# Minibinder design against PhoP

The target is the alkaline phosphatase synthesis transcriptional regulatory protein PhoP from Planctomycetota, possibly just one domain of it.

Target sequence: MIHKMPNSSKKLVPPSENGIALLIVEDTEAIVFLLSHFLSGFCDDIAIARNGLEAVQKVVEATESATPFDVVLMDLQMPVMSGLQAAKELRSRGIDVPLVAMTAGAMEARECRKAGFDAYVAKPFDRRELIGIVKRWSGMLKDQ

Starting minibinder: MKVEEIPPPGGKILYVVQDGDKYSPLLAPKSDSKEQVIEKIRQKLKDDPDDESIKFLLSYVKNQ

Folding the sequences together gives this model.
Amino acid sequence: MIHKMPNSSKKLVPPSENGIALLIVEDTEAIVFLLSHFLSGFCDDIAIARNGLEAVQKVVEATESATPFDVVLMDLQMPVMSGLQAAKELRSRGIDVPLVAMTAGAMEARECRKAGFDAYVAKPFDRRELIGIVKRWSGMLKDQ
Amino acid sequence: MKVEEIPPPGGKILYVVQDGDKYSPLLAPKSDSKEQVIEKIRQKLKDDPDDESIKFLLSYVKNQ
Repeated sequence: MIHKMPNSSKKLVPPSENGIALLIVEDTEAIVFLLSHFLSGFCDDIAIARNGLEAVQKVVEATESATPFDVVLMDLQMPVMSGLQAAKELRSRGIDVPLVAMTAGAMEARECRKAGFDAYVAKPFDRRELIGIVKRWSGMLKDQ
Repeated sequence: MKVEEIPPPGGKILYVVQDGDKYSPLLAPKSDSKEQVIEKIRQKLKDDPDDESIKFLLSYVKNQ
């Protein structure tokens, strides 16, 4: 149990009505805020990574600390390490966290699936589709 | 199409263009002048000249 009184206004962890730990991997701050706006009423724990390398580091750390992410939203076009490379790296480490690709348009489903992505959403985001995919792949909806 | 302005933390405004169920964002500091926001939009339009959401946002901000 850790009680820290930081400068933030967060006092206590909310009741277990939330459950979803989400990682957003995106270097564009506007998109991070949009996604957070869409998902904050649904996901209590939203973490941010700015590139594929950071994403791999955060997922590995969370998995090793027994606090794994339930789902990762990952942009494909990022500096340093692409989303396709990050997905391949995670899968090569035996990490099976649900990965949802965020694409700029053209259908890339075959390449995403080969890299280890489970699903994709296109930009500009459809709010209902995004929430539905997050719910499906976070373990709330256990369809195939 | 319509535009929504959302104030995320940190003294910023998130402009969100809604086209049916699709959403396109642009972030700018609250301290930006109208002209500075227009310039950011014009830069985005240079990268994607056919983006109707960016064009709509430009018109919206110009009419403020």

Nothing here was measured: all structures and all effects on binding are computed predictions.

## Step 1: leucine 14 to valine, lysine 22 to valine, leucine 27 to methionine

These three binder swaps are predicted to impair binding, so the starting design remains the running best. Originally, Leu14 rests against target Ala30, Phe33 and Leu34, Leu27 against Glu29, Ala30 and Phe33, and Lys22 against Pro124. The variant cannot be placed reliably. The shorter valines may lose reach, but no single swap can be blamed.

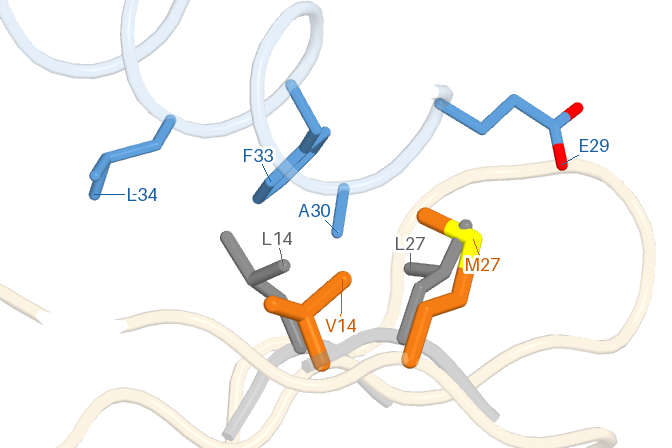
Leucine 27 to methionine and leucine 14 to valine near Glu29, Ala30, Phe33 and Leu34, with old side chains gray, new ones orange and target residues blue. These views use one predicted model apiece and draw its polar contacts as dashes; the description keeps to bonds found in a majority of the models.

## Step 2: lysine 22 to methionine, leucine 26 to arginine

The pair is predicted to destabilize the complex and is dropped. Both positions lie on the binder's third strand, where Lys22 meets target Pro124 and Leu26 only grazes Ala30. With one charge removed and another added, the binding geometry becomes uncertain, and the old contacts do not explain why.

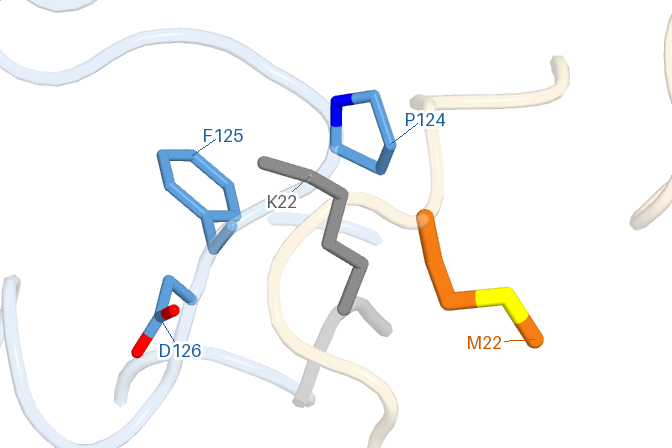
Lysine 22 to methionine, overlaid on the earlier pose beside target Pro124, Phe125 and Asp126.

## Step 3: aspartate 21 to threonine, leucine 26 to phenylalanine

Together these are predicted to improve binding greatly, and the variant becomes the running best. In a binder loop, Asp21 sits close to the like charge of target Asp126. Neutral Thr21 hydrogen-bonds to that aspartate instead and keeps the backbone hydrogen bond with Arg127. Phe26 only brushes Ala30, as leucine did, while binder Leu14 loses touch with Leu34. Trading repulsion for a hydrogen bond is the likeliest explanation, though the swaps are not tested separately.

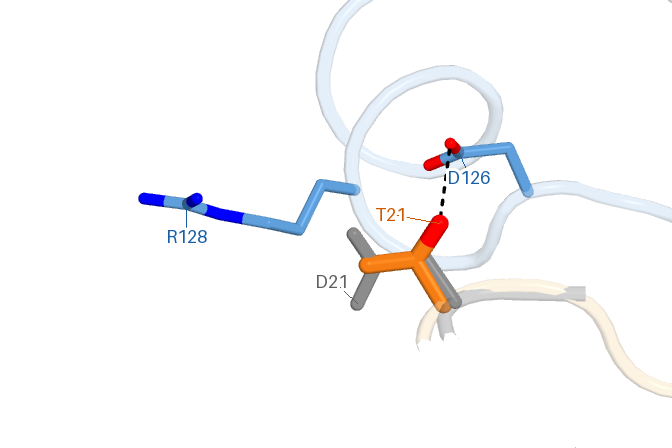
Aspartate 21 to threonine near target Asp126 and Arg128.

## Step 4: lysine 12 to tyrosine, threonine 21 to aspartate

Predicted binding is impaired, and neither swap is kept. Lys12, on the second strand, forms a salt bridge with target Glu29, whereas Tyr12 finds no lasting partner. Asp21 gains a salt bridge with target Arg128 but again faces Asp126 without threonine's hydrogen bond. The new ion pair apparently cannot offset the combined losses.

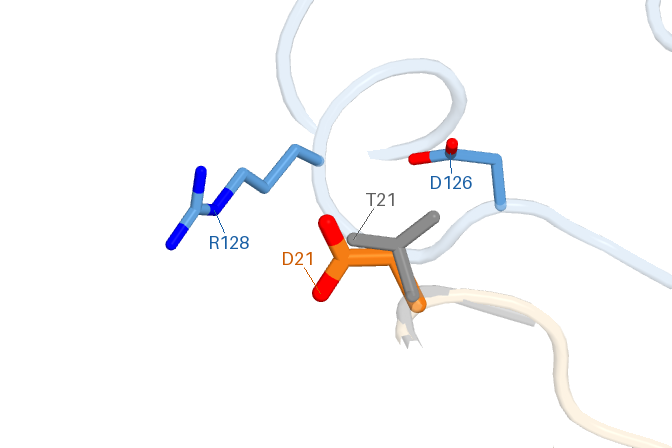
Threonine 21 to aspartate near target Asp126 and Arg128.

## Step 5: glutamate 4 to alanine, proline 25 to alanine

This variant is predicted to destabilize the complex and is set aside. Binder Glu4 has only a faint contact with target His37, which alanine loses. Pro25, on the third strand, nestles against Ala30, Ile31 and Leu34 of a target helix, and Ala25 no longer reaches Ile31. That thinner nonpolar contact is the more plausible cause.

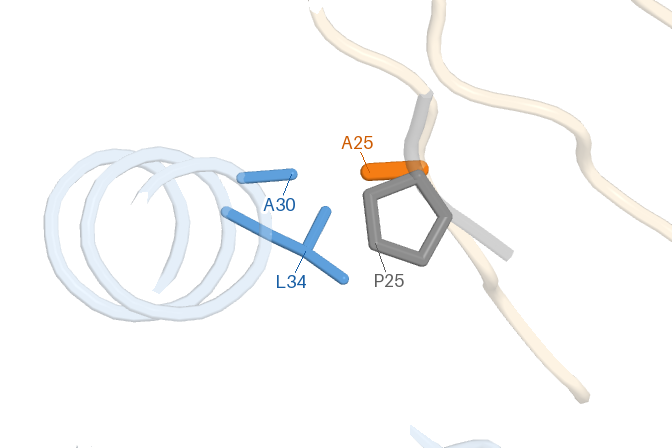
Proline 25 to alanine beside target Ala30 and Leu34, with the old binder overlaid on the new pose.

## Step 6: valine 16 to leucine, threonine 21 to isoleucine

The two swaps are predicted to impair binding severely, leaving the running best unchanged. Binder Val16 lies against target Leu34, and Thr21 hydrogen-bonds to Asp126. No dependable arrangement emerges for the variant. Isoleucine lacks the hydroxyl for that bond, and leucine branches differently from valine, so either could contribute.

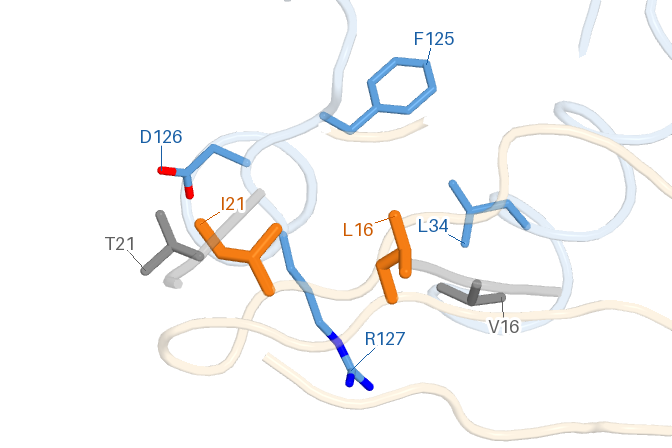
Threonine 21 to isoleucine and valine 16 to leucine, overlaid on the earlier pose near target Leu34, Phe125, Asp126 and Arg127.

## Step 7: leucine 14 to alanine, lysine 22 to glutamate, proline 25 to tryptophan

The trio is predicted to destabilize the complex greatly and is discarded. Its position on the target is unresolved. Alanine probably removes much of Leu14's contact with target Ala30 and Phe33, glutamate reverses the charge beside Pro124, and tryptophan may be too large for Pro25's seat on the helix.

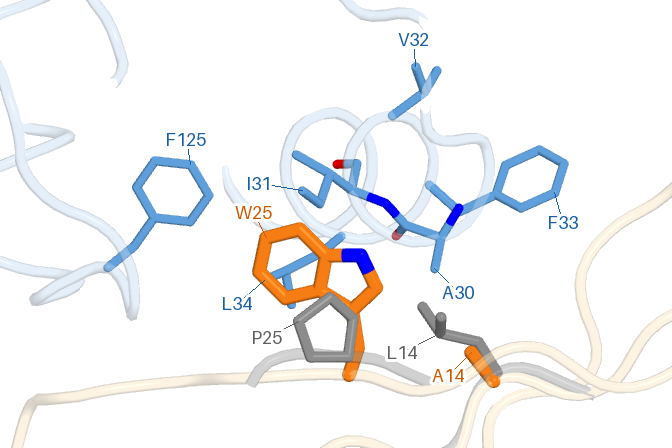
Proline 25 to tryptophan and leucine 14 to alanine, overlaid on the earlier pose near target Ala30, Ile31, Phe33 and Leu34.

## Step 8: serine 24 to isoleucine, proline 25 to phenylalanine

These neighboring swaps are predicted to impair binding sharply and are not retained. Binder Ser24 only skims target Pro124, while Pro25 fits against Ala30, Ile31 and Leu34. The variant has no trustworthy docking. An aromatic ring may crowd the helix, although Ile24 could share responsibility.

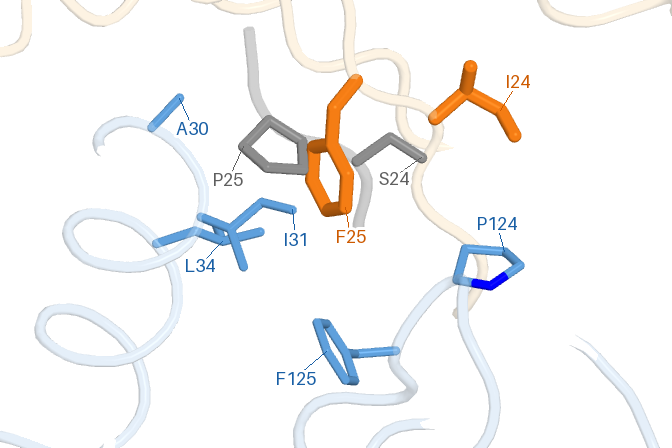
Proline 25 to phenylalanine and serine 24 to isoleucine near target Ala30, Ile31, Leu34, Pro124 and Phe125.

## Step 9: aspartate 47 to lysine

This swap is predicted to leave binding essentially unchanged, and the running best keeps Asp47. Neither side chain, on the binder's helix, makes sustained contact with the target, which probably explains why reversing the charge matters so little.

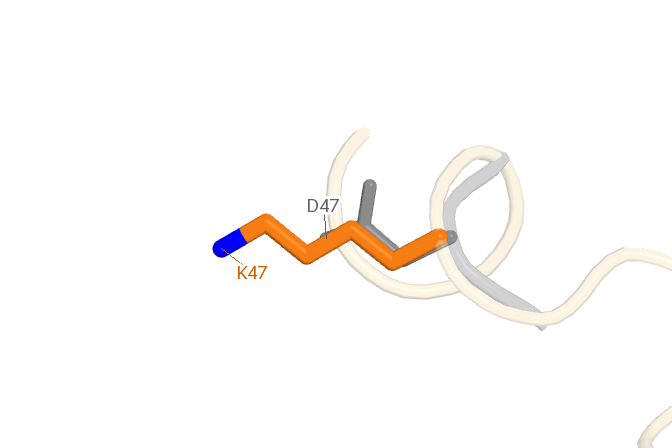
Aspartate 47 to lysine, with no target residue close enough to draw.

## Step 10: lysine 12 to arginine, proline 25 to glycine

The complex is predicted to be strongly destabilized, so both swaps are dropped. Binder Arg12 preserves the salt bridge with target Glu29 and leans on Phe33. Gly25, however, loses Ile31 and hardly reaches Ala30 or Leu34. Losing proline's nonpolar ring and backbone rigidity seems the likelier cause.

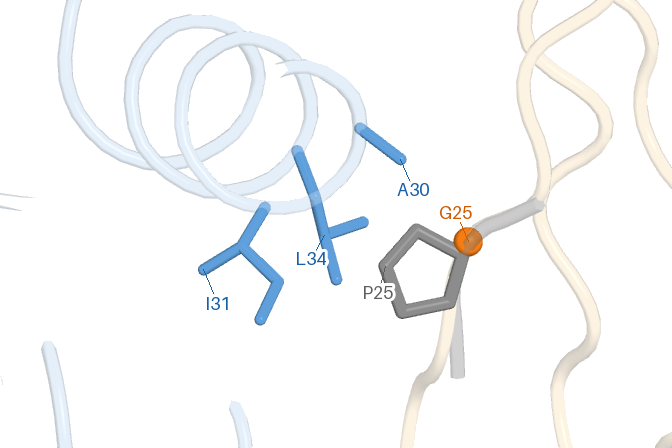
Proline 25 to glycine beside target Ala30, Ile31 and Leu34.

## Step 11: isoleucine 6 to glutamate, leucine 14 to valine

This combination is predicted to impair binding heavily and is not adopted. Ile6, on the first strand, rests on target His37, and Leu14 covers Ala30 and Phe33. The variant's contacts cannot be assigned with confidence. One nonpolar side chain becomes charged and the other shorter, so both patches may suffer.

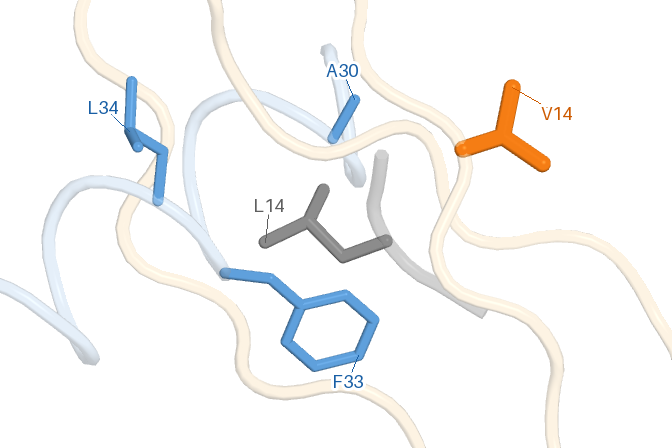
Leucine 14 to valine, overlaid on the earlier pose near target Ala30, Phe33 and Leu34.

## Step 12: isoleucine 6 to asparagine

On its own, this swap is predicted to destabilize the complex greatly, and Ile6 stays. Replacing the hydrocarbon against target His37 with a polar amide leaves no credible binding mode. Together with the glutamate variant, this suggests that the position needs a nonpolar side chain.

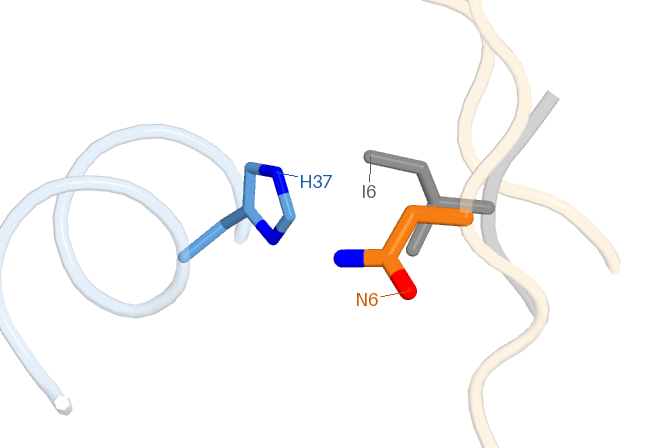
Isoleucine 6 to asparagine, overlaid on the earlier pose beside target His37.

## Step 13: proline 25 to glutamate

Glutamate here is predicted to impair binding severely and is rejected. Proline's contacts with target Ala30, Ile31 and Leu34 give way to an uncertain placement, plausibly because burying a carboxylate there is costly. The smaller, larger and charged replacements all point toward a snug nonpolar site, though only this one is tested alone.

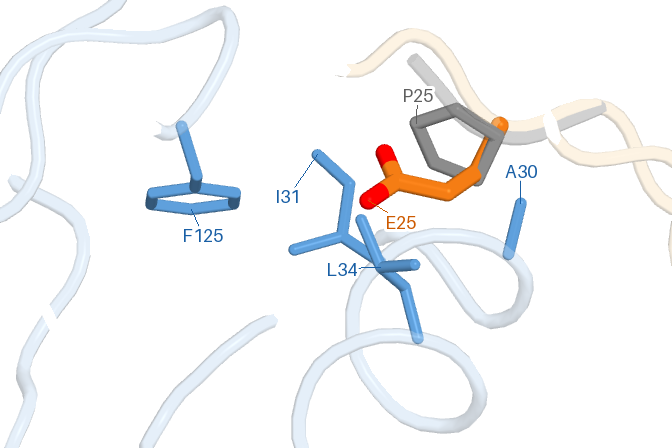
Proline 25 to glutamate, overlaid on the earlier pose near target Ala30, Ile31, Leu34 and Phe125.

## Step 14: leucine 27 to lysine

This single swap is predicted to destabilize the complex strongly, so the running best stands. Binder Leu27 lies across target Glu29, Ala30 and Phe33. Lysine could in principle pair with Glu29, yet no convincing complex results. Leucine's branched nonpolar surface apparently matters more here than a complementary charge.

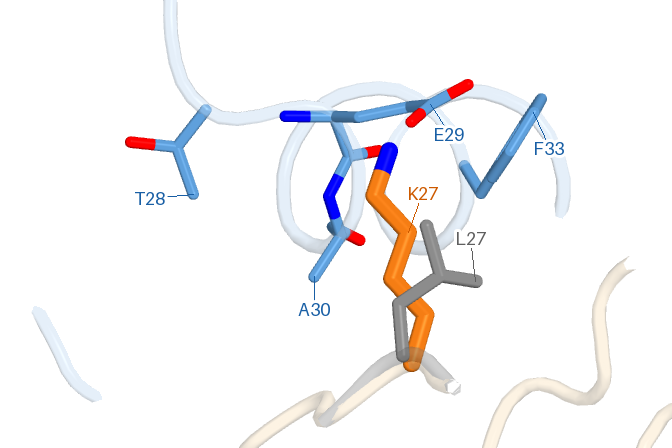
Leucine 27 to lysine, overlaid on the earlier pose near target Thr28, Glu29, Ala30 and Phe33.

## Step 15: leucine 14 to arginine, tyrosine 23 to isoleucine

Predicted binding is greatly impaired, and neither swap carries forward. Binder Tyr23 contacts target Leu34, Phe38 and Arg127, and its backbone hydrogen-bonds with Phe125. The variant cannot be positioned with any certainty. Isoleucine lacks the ring's reach, and Arg14 brings charge to nonpolar Ala30 and Phe33, so both are plausible causes.

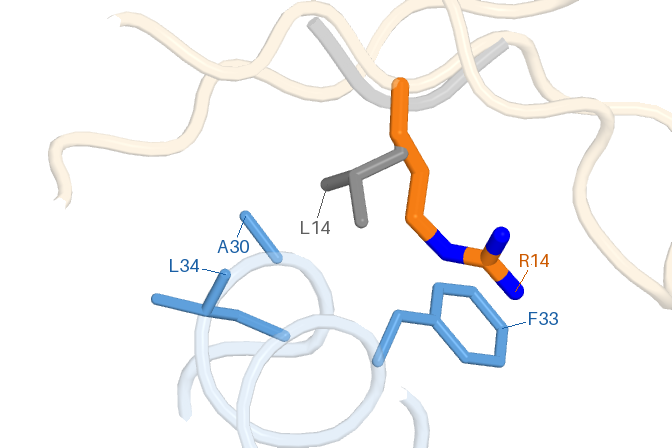
Leucine 14 to arginine, overlaid on the earlier pose near target Ala30, Phe33 and Leu34.

## Step 16: proline 8 to alanine, serine 24 to threonine, glutamine 43 to glutamate

These swaps are predicted to stabilize the complex, and all three enter the running best. Binder Ala8 keeps proline's contact with target Phe33, and neighboring Pro9 now settles against that ring too. Thr24 grazes Pro124 as serine did, and helix position 43 still has no lasting target contact. Fuller coverage of Phe33 may explain the gain, but no swap is isolated.

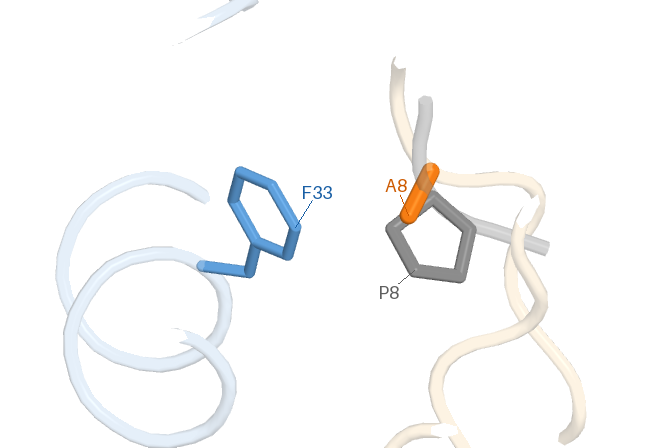
Proline 8 to alanine beside target Phe33.

## Step 17: proline 9 to glutamate, threonine 21 to lysine, phenylalanine 26 to leucine

The set is predicted to impair binding drastically and is abandoned. It replaces the binder's Pro9, which rests on target Phe33, and Thr21, which hydrogen-bonds to Asp126, along with Phe26 at the fringe of Ala30. No reliable placement remains. Lysine might attract Asp126, but any such benefit seems outweighed within this combination.

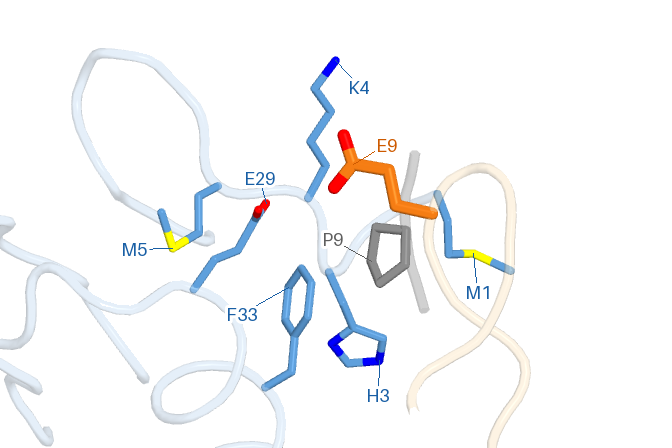
Proline 9 to glutamate, overlaid on the earlier pose near target Glu29, Phe33 and the target's N-terminal residues.

## Step 18: valine 16 to isoleucine

This swap is predicted to improve binding and is kept. Binder Val16 contacts only target Leu34, while Ile16 also reaches His37. Isoleucine adds a carbon but retains valine's branching next to the backbone, which suits a strand. Leucine lacks that branching, though its earlier test also changed Thr21, so the comparison is only suggestive.

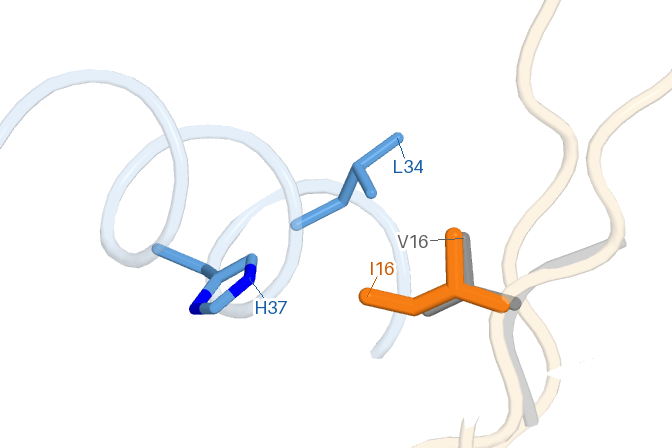
Valine 16 to isoleucine beside target Leu34 and His37.

## The final design

The overall best carries Ala8, Ile16, Thr21, Thr24, Phe26 and Glu43. It is predicted to bind far better than the starting design, with a confidently modelled interface.

Final sequence: MKVEEIPAPGGKILYIVQDGTKYTPFLAPKSDSKEQVIEKIREKLKDDPDDESIKFLLSYVKNQ

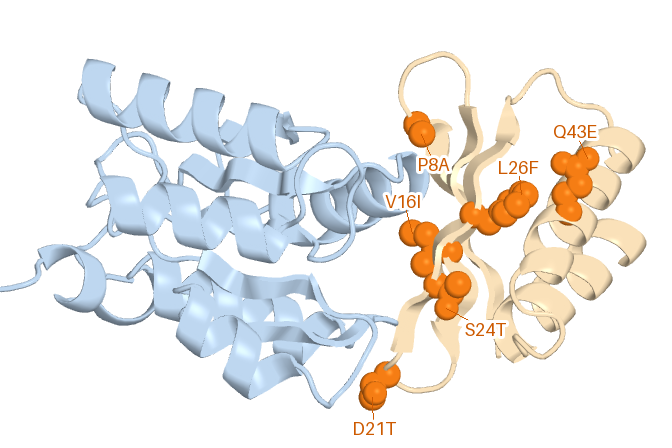
The whole final complex, with the target pale blue, the binder pale orange and side chains that differ from the start as orange spheres.

## What this target wants from a binder

The predictions favor closely fitted nonpolar side chains along the target helix from Ala30 to His37. Binder Pro25 sits against Ala30, Ile31 and Leu34, while Leu14 and Leu27 cover Ala30 and Phe33. Ala8 and Pro9 also meet Phe33, Ile6 rests on His37, and Ile16 spans Leu34 and His37.

Around this patch, the favored design has a positive Lys12 paired with target Glu29 and a neutral hydrogen-bonding Thr21 facing Asp126. Binder Lys22 lies against Pro124, and aromatic Tyr23 contacts Phe38 and Arg127 while its backbone bonds to Phe125.

The clearest things to avoid are a polar residue at binder position 6 and a charge at 25 or 27. Less directly, from combined swaps, the predictions also disfavor shrinking or enlarging Pro25, shortening or charging Leu14, and placing an acid opposite target Asp126.